The target is an HMA domain-containing protein from Lacinutrix.

Target sequence: MKAIVISKNAKEYTFIKDCIANTKGVSNLEVDIINNKFIFDFSTHNIIEGLREKLIAFGFVVEFIY

Starting antibody Fv, with heavy (HC) and light (LC) chains each numbered sequentially: VH: QVQLVQSGAEVKKPGSSVKVSCKASGGSFSKYAISWVRQAPGQGLEWMGRIFPIDGDTNYAQKFQGRVTITADKSTSTAYMELSSLRSEDTAVYYCARLGKKTSGDYYHPYLDVWGQGTAVTVSS VL: DIQMTQSPSSLSASVGDRVTITCRASQSVSSRLSWYQQKPGKAPKLLIYAASNLQSGVPSRFSGSGSGTDFTLTITSLQPEDFATYYCQQITSATETFGQGTKVEIK

The two are predicted to dock like this:
């Protein structure tokens, strides 16, 4: 399954990238810095819910498309 | 109102393990991270690790990597911290704390907003 | 591996004094810095989040400033209840590191 994360916190893309990349069940992460998009494969919908809560907990405003 | 209630004081021998519990009430347990922080007598606060109960994901301070295990049971709204291979230097008060978040428009701001009462752990021969 | 260094380690002050405590991160933490107050025998209490935002219920004499690596907590008119130990803390996806603390004592 493929997801896109779009961030309103453009200056923090390295931190968001690392948070996504270190999530178990995420693979093939690609970063589009120009459009603030993070594109990746995920194994279960629980991973997306967990990732959303973690990004919010660290102060990021994000939209998930999947 | 969210409360964090911890298990009682413990006295342990060197080389043993301790498991401290932290039960949350009055809020949504799975939506917030739980951090563990200790304080040795007369010393400062020391972060040990964190768990996100929603998916069980953990992060540990490098100092405790390999000795600490943090778990959560969503069905009982309880987080646990287990510290193994205890030494006298591990004598401390152990706190659990919730990683809170506030909205300000579209932004969230992380901090430790709710603290347990602390669990005294004494390690002595 | 982010280290947080507070200065001073302790200070003596009188009621009504202006008190300034600094915190330096070994690398940028953006604005992800919080300040806590701790009184003896009690769990810490949040004062400031996101470097400069006052927590609800905290008196307006407390303020925070800074970003990146250098941060300051200021108490503009010290009150008797403000004698305590103060900690800064950074929060990132990997770690949540505290400074070593600053003890504010009555002169």
């Amino acid at each position: 399954m493929k997801a896109i994360v779009i961030s309103k916190n453009a200056k923090e893309y390295t931190f968001i990238k690392d948070c996504i990349a270190n999530t178990k069940g995420v693979s093939n992460l690609e970063v589009d810095i120009i459009n603030n998009k993070f594109i990746f494969d995920f194994s279960t919908h629980n991973i997306i819910e967990g990732l959303r809560e973690k990004l919010i907990a660290f102060g990021f405003v994000v939209e998930f498309i999947y | 109102q969210v409360q964090l209630v911890q298990s009682g004081a413990e006295v342990k021998k060197p080389g043993s393990s301790v498991k401290v519990s932290c039960k949350a009430s009055g809020g949504s347990f799975s939506k917030y991270a739980i951090s563990w922080v200790r304080q040795a007598p007369g010393q400062g606060l020391e972060w040990m690790g964190r768990i996100f109960p929603i998916d069980g994901d953990t992060n540990y301070a490098q100092k405790f990597q390999g000795r600490v295990t943090i778990t959560a049971d969503k069905s009982t709204s309880t987080a646990y911290m287990e510290l193994s291979s205890l030494r006298s230097e591990d004598t401390a008060v152990y706190y659990c704390a919730r990683l809170g978040k506030k909205t300000s428009g579209d932004y969230y701001h992380p901090y430790l907003d709710v603290w347990g009462q602390g669990t005294a752990v004494t390690v002595s021969s | 591996d982010i280290q947080m260094t507070q200065s001073p380690s302790s200070l003596s002050a009188s009621v009504g004094d202006r008190v300034t405590i600094t915190c330096r991160a070994s690398q940028s933490v953006s604005s992800r810095l919080s300040w806590y107050q701790q009184k003896p025998g009690k769990a810490p209490k949040l004062l400031i989040y996101a470097a400069s935002n006052l927590q609800s219920g905290v008196p307006s004499r407390f303020s925070g400033s800074g970003s990146g690596t250098d941060f300051t907590l200021t108490i503009t008119s010290l009150q008797p209840e403000d004698f305590a130990t103060y900690y800064c803390q950074q929060i990132t996806s990997a770690t949540e590191t505290f400074g070593q603390g600053t003890k504010v004592e009555i002169k």

All structures and effects described here are computed predictions, and none has been measured in an experiment.

## Step 1: HC 50

HC Arg50 to Lys, in CDR-H2, has a negative predicted effect. The edit keeps the positive charge but trades a guanidinium group for an amine. Neither version has a reliable placement on the target, so contacts cannot explain the difference. The starting design remains the best so far.

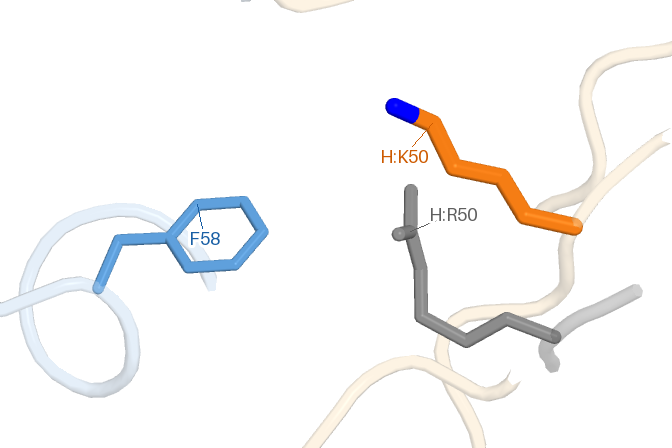
HC Arg50 to Lys with target Phe58; in the close-ups, old side chains are gray, new ones orange and target residues blue. These views use one predicted model apiece and draw its polar contacts as dashes; only those that persist from model to model count as bonds in the text.

## Step 2: HC 57 and LC 30

With HC Asp57 to Glu and LC Ser30 to Lys, predicted affinity is lower. One edit lengthens an acid in CDR-H2, and the other adds a positive charge to CDR-L1. The binding mode is still uncertain and their effects cannot be separated. Both are dropped.

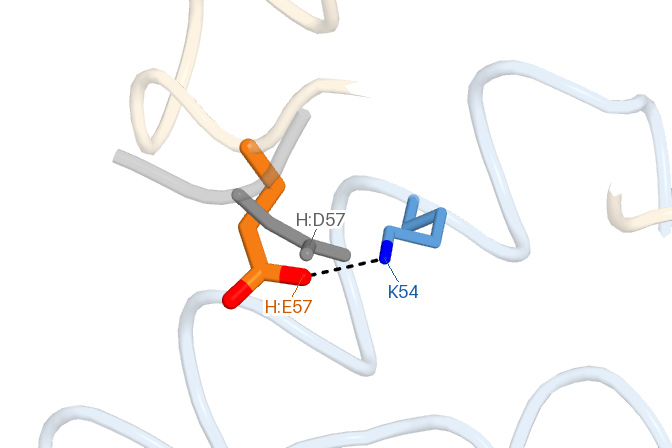
HC Asp57 to Glu, shown with target Lys54.

## Step 3: HC 99

HC Leu99 to Arg is disfavored by the calculation. A hydrophobic residue at the start of CDR-H3 becomes long and charged, which could be costly if it is buried, but there are no dependable contacts to check this against. Leu stays.

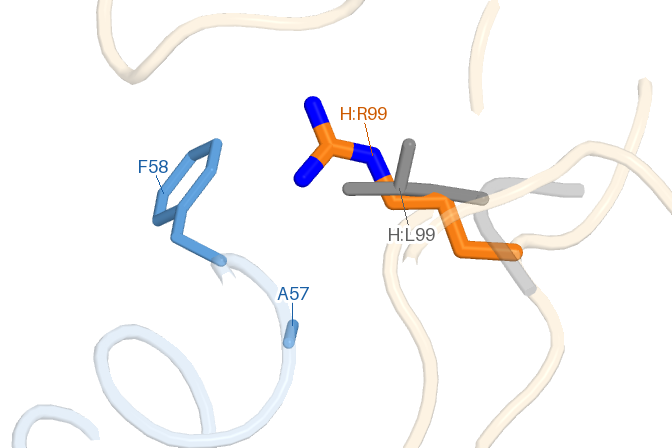
HC Leu99 to Arg beside target Ala57 and Phe58.

## Step 4: HC 52

After HC Phe52 to Leu, the modelled interaction gets weaker. This CDR-H2 position stays hydrophobic but loses its flat aromatic face. With neither version docked convincingly, the cause is unclear. Phe is retained.

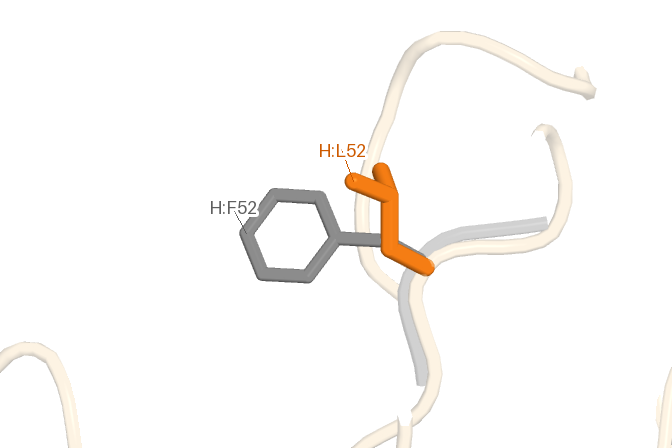
HC Phe52 to Leu, with no target residue near enough to be drawn.

## Step 5: HC 55

HC Asp55 to Trp makes the antibody less likely to bind, by the model. Replacing a small acid in CDR-H2 with the bulkiest aromatic leaves the complex unresolved, so no particular contact accounts for the loss. The edit is discarded.

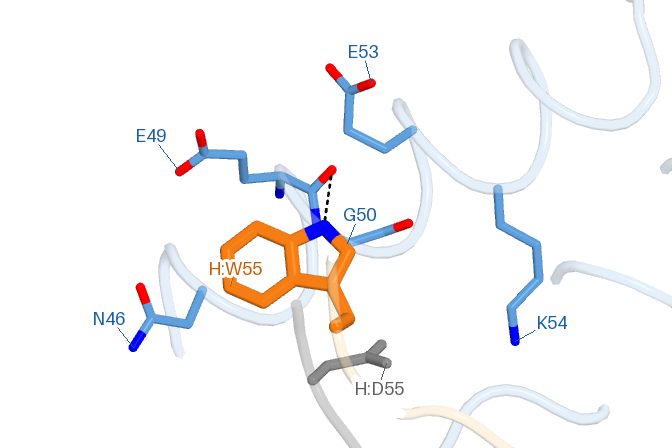
HC Asp55 to Trp with target Asn46, Glu49, Gly50, Glu53 and Lys54.

## Step 6: HC 52

For HC Phe52 to Tyr, the predicted effect is negative. The ring survives and gains a hydroxyl, but the docking remains too uncertain to interpret. The starting design is still the best so far.

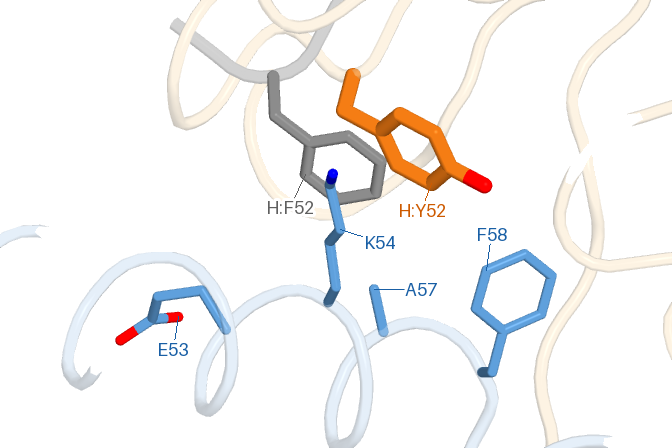
HC Phe52 to Tyr alongside target Glu53, Lys54, Ala57 and Phe58.

## Step 7: HC 50

HC Arg50 to Ile raises predicted affinity and is carried forward. The antibody now settles into a defined position, although Ile50 itself makes no consistent contact with the target. The benefit is presumably indirect. Since Ile outperforms both Arg and Lys, a long, positively charged side chain here may hinder the surrounding loops from seating.

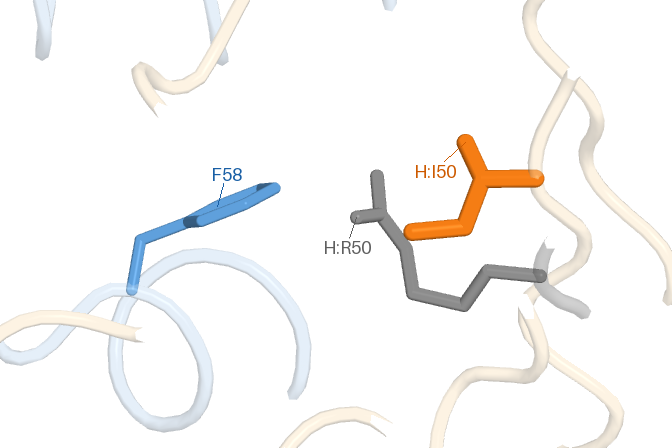
HC Arg50 to Ile, shown with target Phe58.

## Step 8: HC 102 and LC 32

Together, HC Lys102 to Glu and LC Arg32 to Gln make the modelled interaction much weaker. HC Lys102, in CDR-H3, has no lasting target contact to lose. LC Arg32, in CDR-L1, forms a salt bridge with target Glu12, lies against Phe15 and Phe60, and hydrogen-bonds to the Phe58 backbone.

After the edits, the model can no longer place the antibody reliably. Losing Arg is the likelier cause, though the charge reversal at HC 102 may contribute. Neither edit is kept.

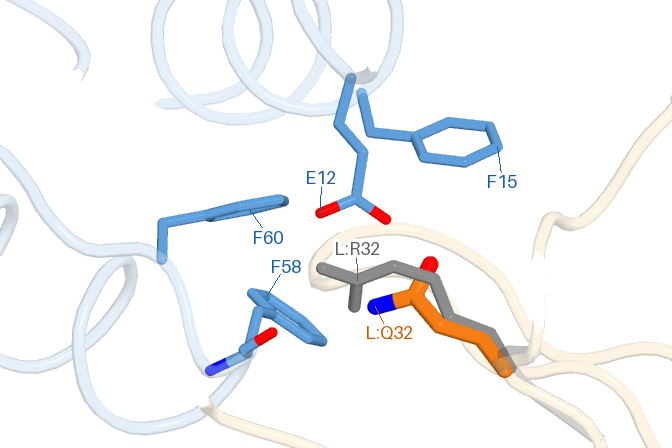
LC Arg32 to Gln, overlaid on the earlier pose with target Glu12, Phe15, Phe58 and Phe60.

## Step 9: HC 55, 57 and 102

HC Asp55 to Leu, HC Asp57 to His and HC Lys102 to Gln are jointly favored by the calculation, giving a new best design so far. Where Asp55 only grazes target Gly50, Leu55 rests against Glu49 and hydrogen-bonds through its backbone to Glu53. His57 gives up Asp's salt bridge to target Lys54 and sits against Gly50. HC 102 has no persistent contact either way.

The antibody also shifts. HC Phe52 gains packing against target Glu53 and Ala57, and the HC Ile54 backbone bonds to Glu53, while HC Lys101 loses its salt bridge to that residue. Removing two acids may let CDR-H2 approach this helix's glutamates, but this step cannot apportion credit.

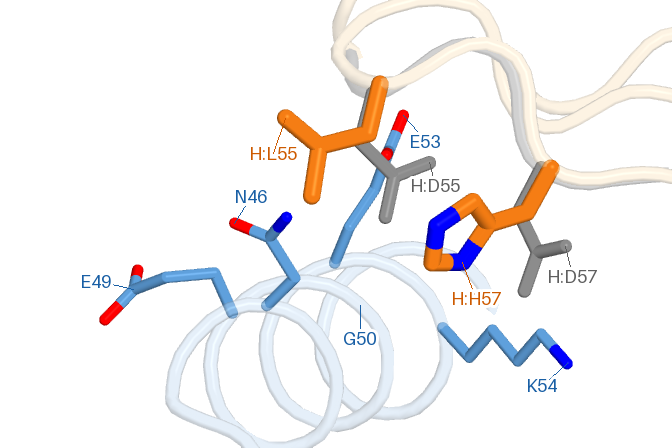
HC Asp55 to Leu and HC Asp57 to His with target Asn46, Glu49, Gly50, Glu53 and Lys54.

## Step 10: HC 108

With HC Tyr108 to Asn, the design is more likely to bind, by the model, and the edit is adopted. Tyr packs against target Phe58 and Phe60, whereas Asn nestles against Gly59 and forms a backbone-to-backbone hydrogen bond with it. LC Ser93 gains contact with target Phe60, and HC Tyr107 loses contact with Glu12. The smaller side chain plausibly lets the CDR-H3 backbone approach this target loop.

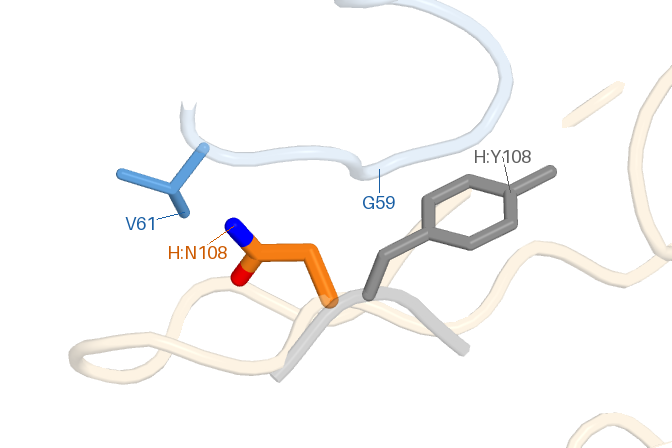
HC Tyr108 to Asn beside target Gly59 and Val61.

## Step 11: HC 50, 57 and 108

Predicted affinity is far lower with HC Ile50 to Arg, HC His57 to Asp and HC Asn108 to Thr. Arg50 reaches target Phe58 and Asp57 regains its salt bridge to Lys54, but His57's hydrogen bond to Asn46 and packing on Ile47 and Gly50 disappear. Thr108 still touches target Gly59, without the backbone bond.

HC Leu55 gains contact with target Gly50, yet both it and HC Phe52 lose their hold on Glu53, and HC Asn59 loses its hydrogen bond to Lys54. The new contacts apparently do not compensate. No single edit can be blamed, and all three are rejected.

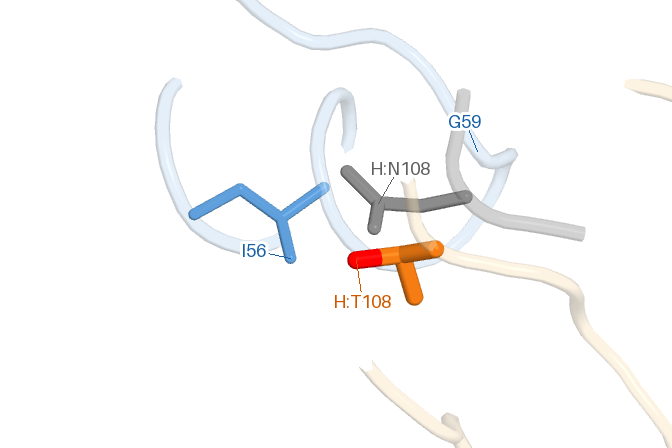
HC Asn108 to Thr with target Ile56 and Gly59.

## Step 12: HC 55

HC Leu55 to Asp is strongly disfavored by the calculation. Leu packs on target Glu49 and bonds through its backbone to Glu53; with Asp, no dependable binding mode remains. Repulsion from those two glutamates is a reasonable explanation. Leu stays in the best design so far.

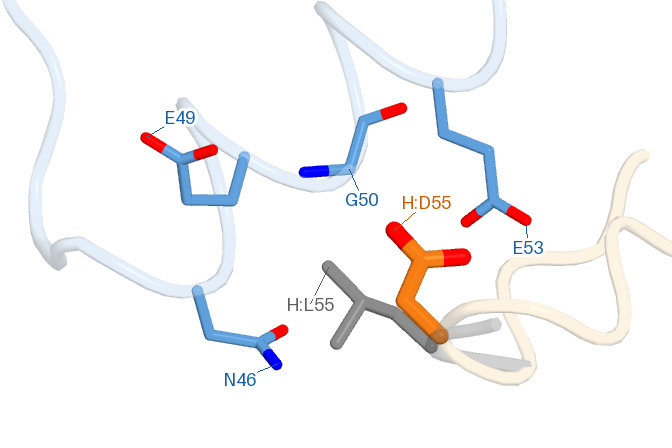
HC Leu55 to Asp, overlaid on the earlier pose with target Asn46, Glu49, Gly50 and Glu53.

## Step 13: HC 55 and 107

The modelled interaction gets stronger with HC Leu55 to Gln and HC Tyr107 to Asn, and both are carried forward. Gln55 preserves the packing on target Glu49 and the backbone bond to Glu53, and adds contact with Gly50. In CDR-H3, Tyr107 only brushes target Asn9 and Gly59, and Asn107 has no stable contact. A neutral amide may suit the polar surface facing HC 55, though either edit could supply the gain.

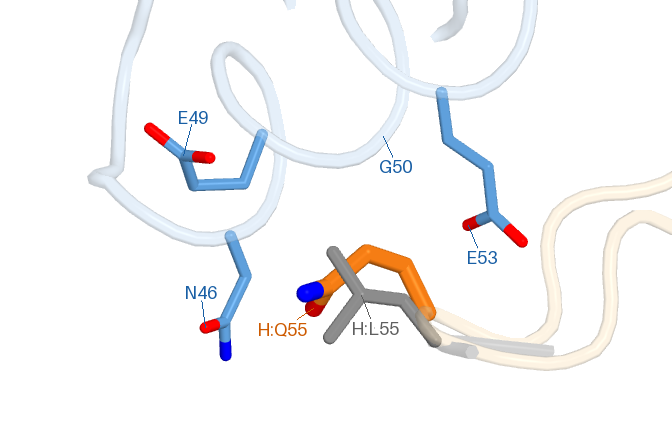
HC Leu55 to Gln with target Asn46, Glu49, Gly50 and Glu53.

## Step 14: HC 55

HC Gln55 to Asp has a large negative predicted effect. Gln's contacts with target Glu49, Gly50 and Glu53 give way to an uncertain docking, so Gln is kept. This again suggests that an acid is unwelcome here. Removing the charge is not always enough, however: Trp loses to Asp in the starting design, perhaps because of its bulk.

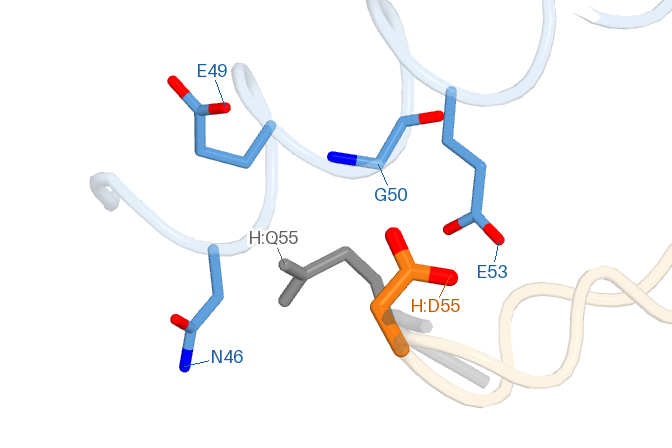
HC Gln55 to Asp, overlaid on the earlier pose with target Asn46, Glu49, Gly50 and Glu53.

## Step 15: HC 52 and LC 28

Combining HC Phe52 to Tyr with LC Ser28 to Ala makes binding much less likely, by the model. Tyr52 meets the same target residues as Phe: Glu53, Lys54, Ala57 and Phe58. Ala28 loses Ser's marginal contact with target Phe15.

The antibody moves, and HC His57 parts from target Ile47 and Lys54, while HC Asn59 loses its bond to Lys54. HC Lys101 gains a bond to the target Ile56 backbone, and HC Asn108 reaches Phe60. The added hydroxyl may disturb the fit of CDR-H2, consistent with step 6, but the LC edit cannot be excluded. Both are dropped.

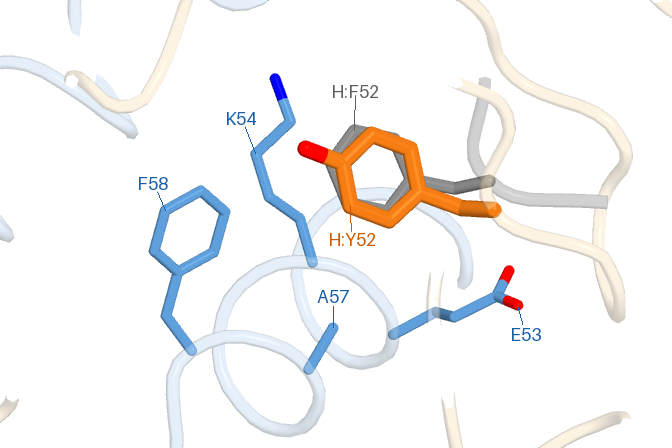
HC Phe52 to Tyr against target Glu53, Lys54, Ala57 and Phe58.

## Step 16: LC 32

LC Arg32 to Asn lowers predicted affinity. Asn only skims target Glu12 and Phe15, losing Arg's salt bridge, aromatic packing and bond to the Phe58 backbone. As the antibody shifts, HC Lys101 bonds to the target Ile56 backbone, but three contacts go: HC His57 with Ile47, HC Asn59 with Lys54, and HC Leu99 with Ala57. This single edit suggests that Arg's reach and charge help position both chains, so Arg stays.

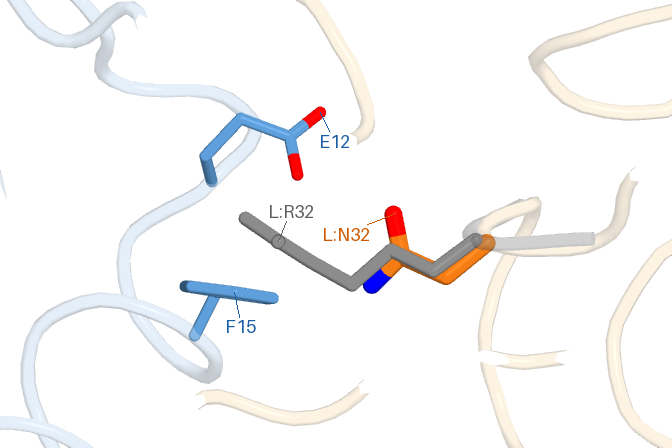
LC Arg32 to Asn with target Glu12 and Phe15.

## The resulting design

The best design overall comes from step 13. It carries HC Ile50, Gln55, His57, Gln102, Asn107 and Asn108 with an unchanged LC. Its interface is confidently modelled, and its predicted affinity is far higher than at the start.

Final sequence: VH: QVQLVQSGAEVKKPGSSVKVSCKASGGSFSKYAISWVRQAPGQGLEWMGIIFPIQGHTNYAQKFQGRVTITADKSTSTAYMELSSLRSEDTAVYYCARLGKQTSGDNNHPYLDVWGQGTAVTVSS VL: DIQMTQSPSSLSASVGDRVTITCRASQSVSSRLSWYQQKPGKAPKLLIYAASNLQSGVPSRFSGSGSGTDFTLTITSLQPEDFATYYCQQITSATETFGQGTKVEIK

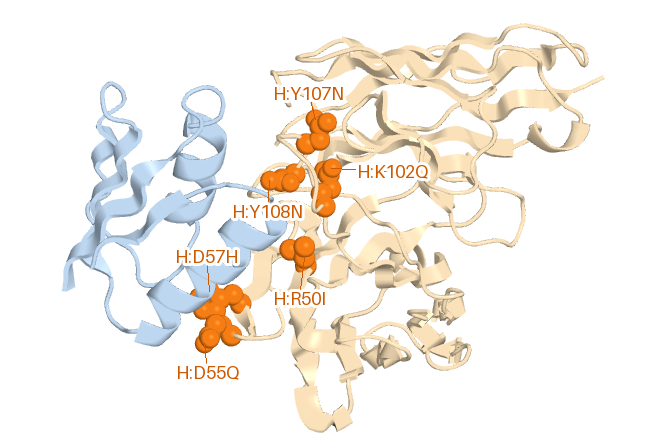
The final complex, with the target pale blue, the antibody pale orange and side chains that differ from the start as orange spheres.

## What this target wants

Along the target helix from Ile47 to Phe58, the predictions favor a largely uncharged CDR-H2. HC Phe52 lies across Glu53, Lys54, Ala57 and Phe58, while the backbones of HC 54 and 55 bond to Glu53. A neutral, medium-sized Gln or Leu suits HC 55. HC His57 covers Gly50, though its benefit is never isolated, and HC Asn59 bonds to Lys54.

Target Phe58 is met by nonpolar HC Leu99, HC Pro110 and LC Ile91, while neighboring Gly59 is better served by Asn than Tyr at HC 108. Around target Glu12, Phe15 and Phe60, the model favors the long, positive LC Arg32, supported by the small polar LC Ser30, Thr92 and Ser93.

The predictions argue most clearly against Asp at HC 55 and a shorter, neutral residue at LC 32. They also favor Ile over Arg or Lys at HC 50, Phe over Leu or Tyr at HC 52, and, more tentatively, Leu over Arg at HC 99.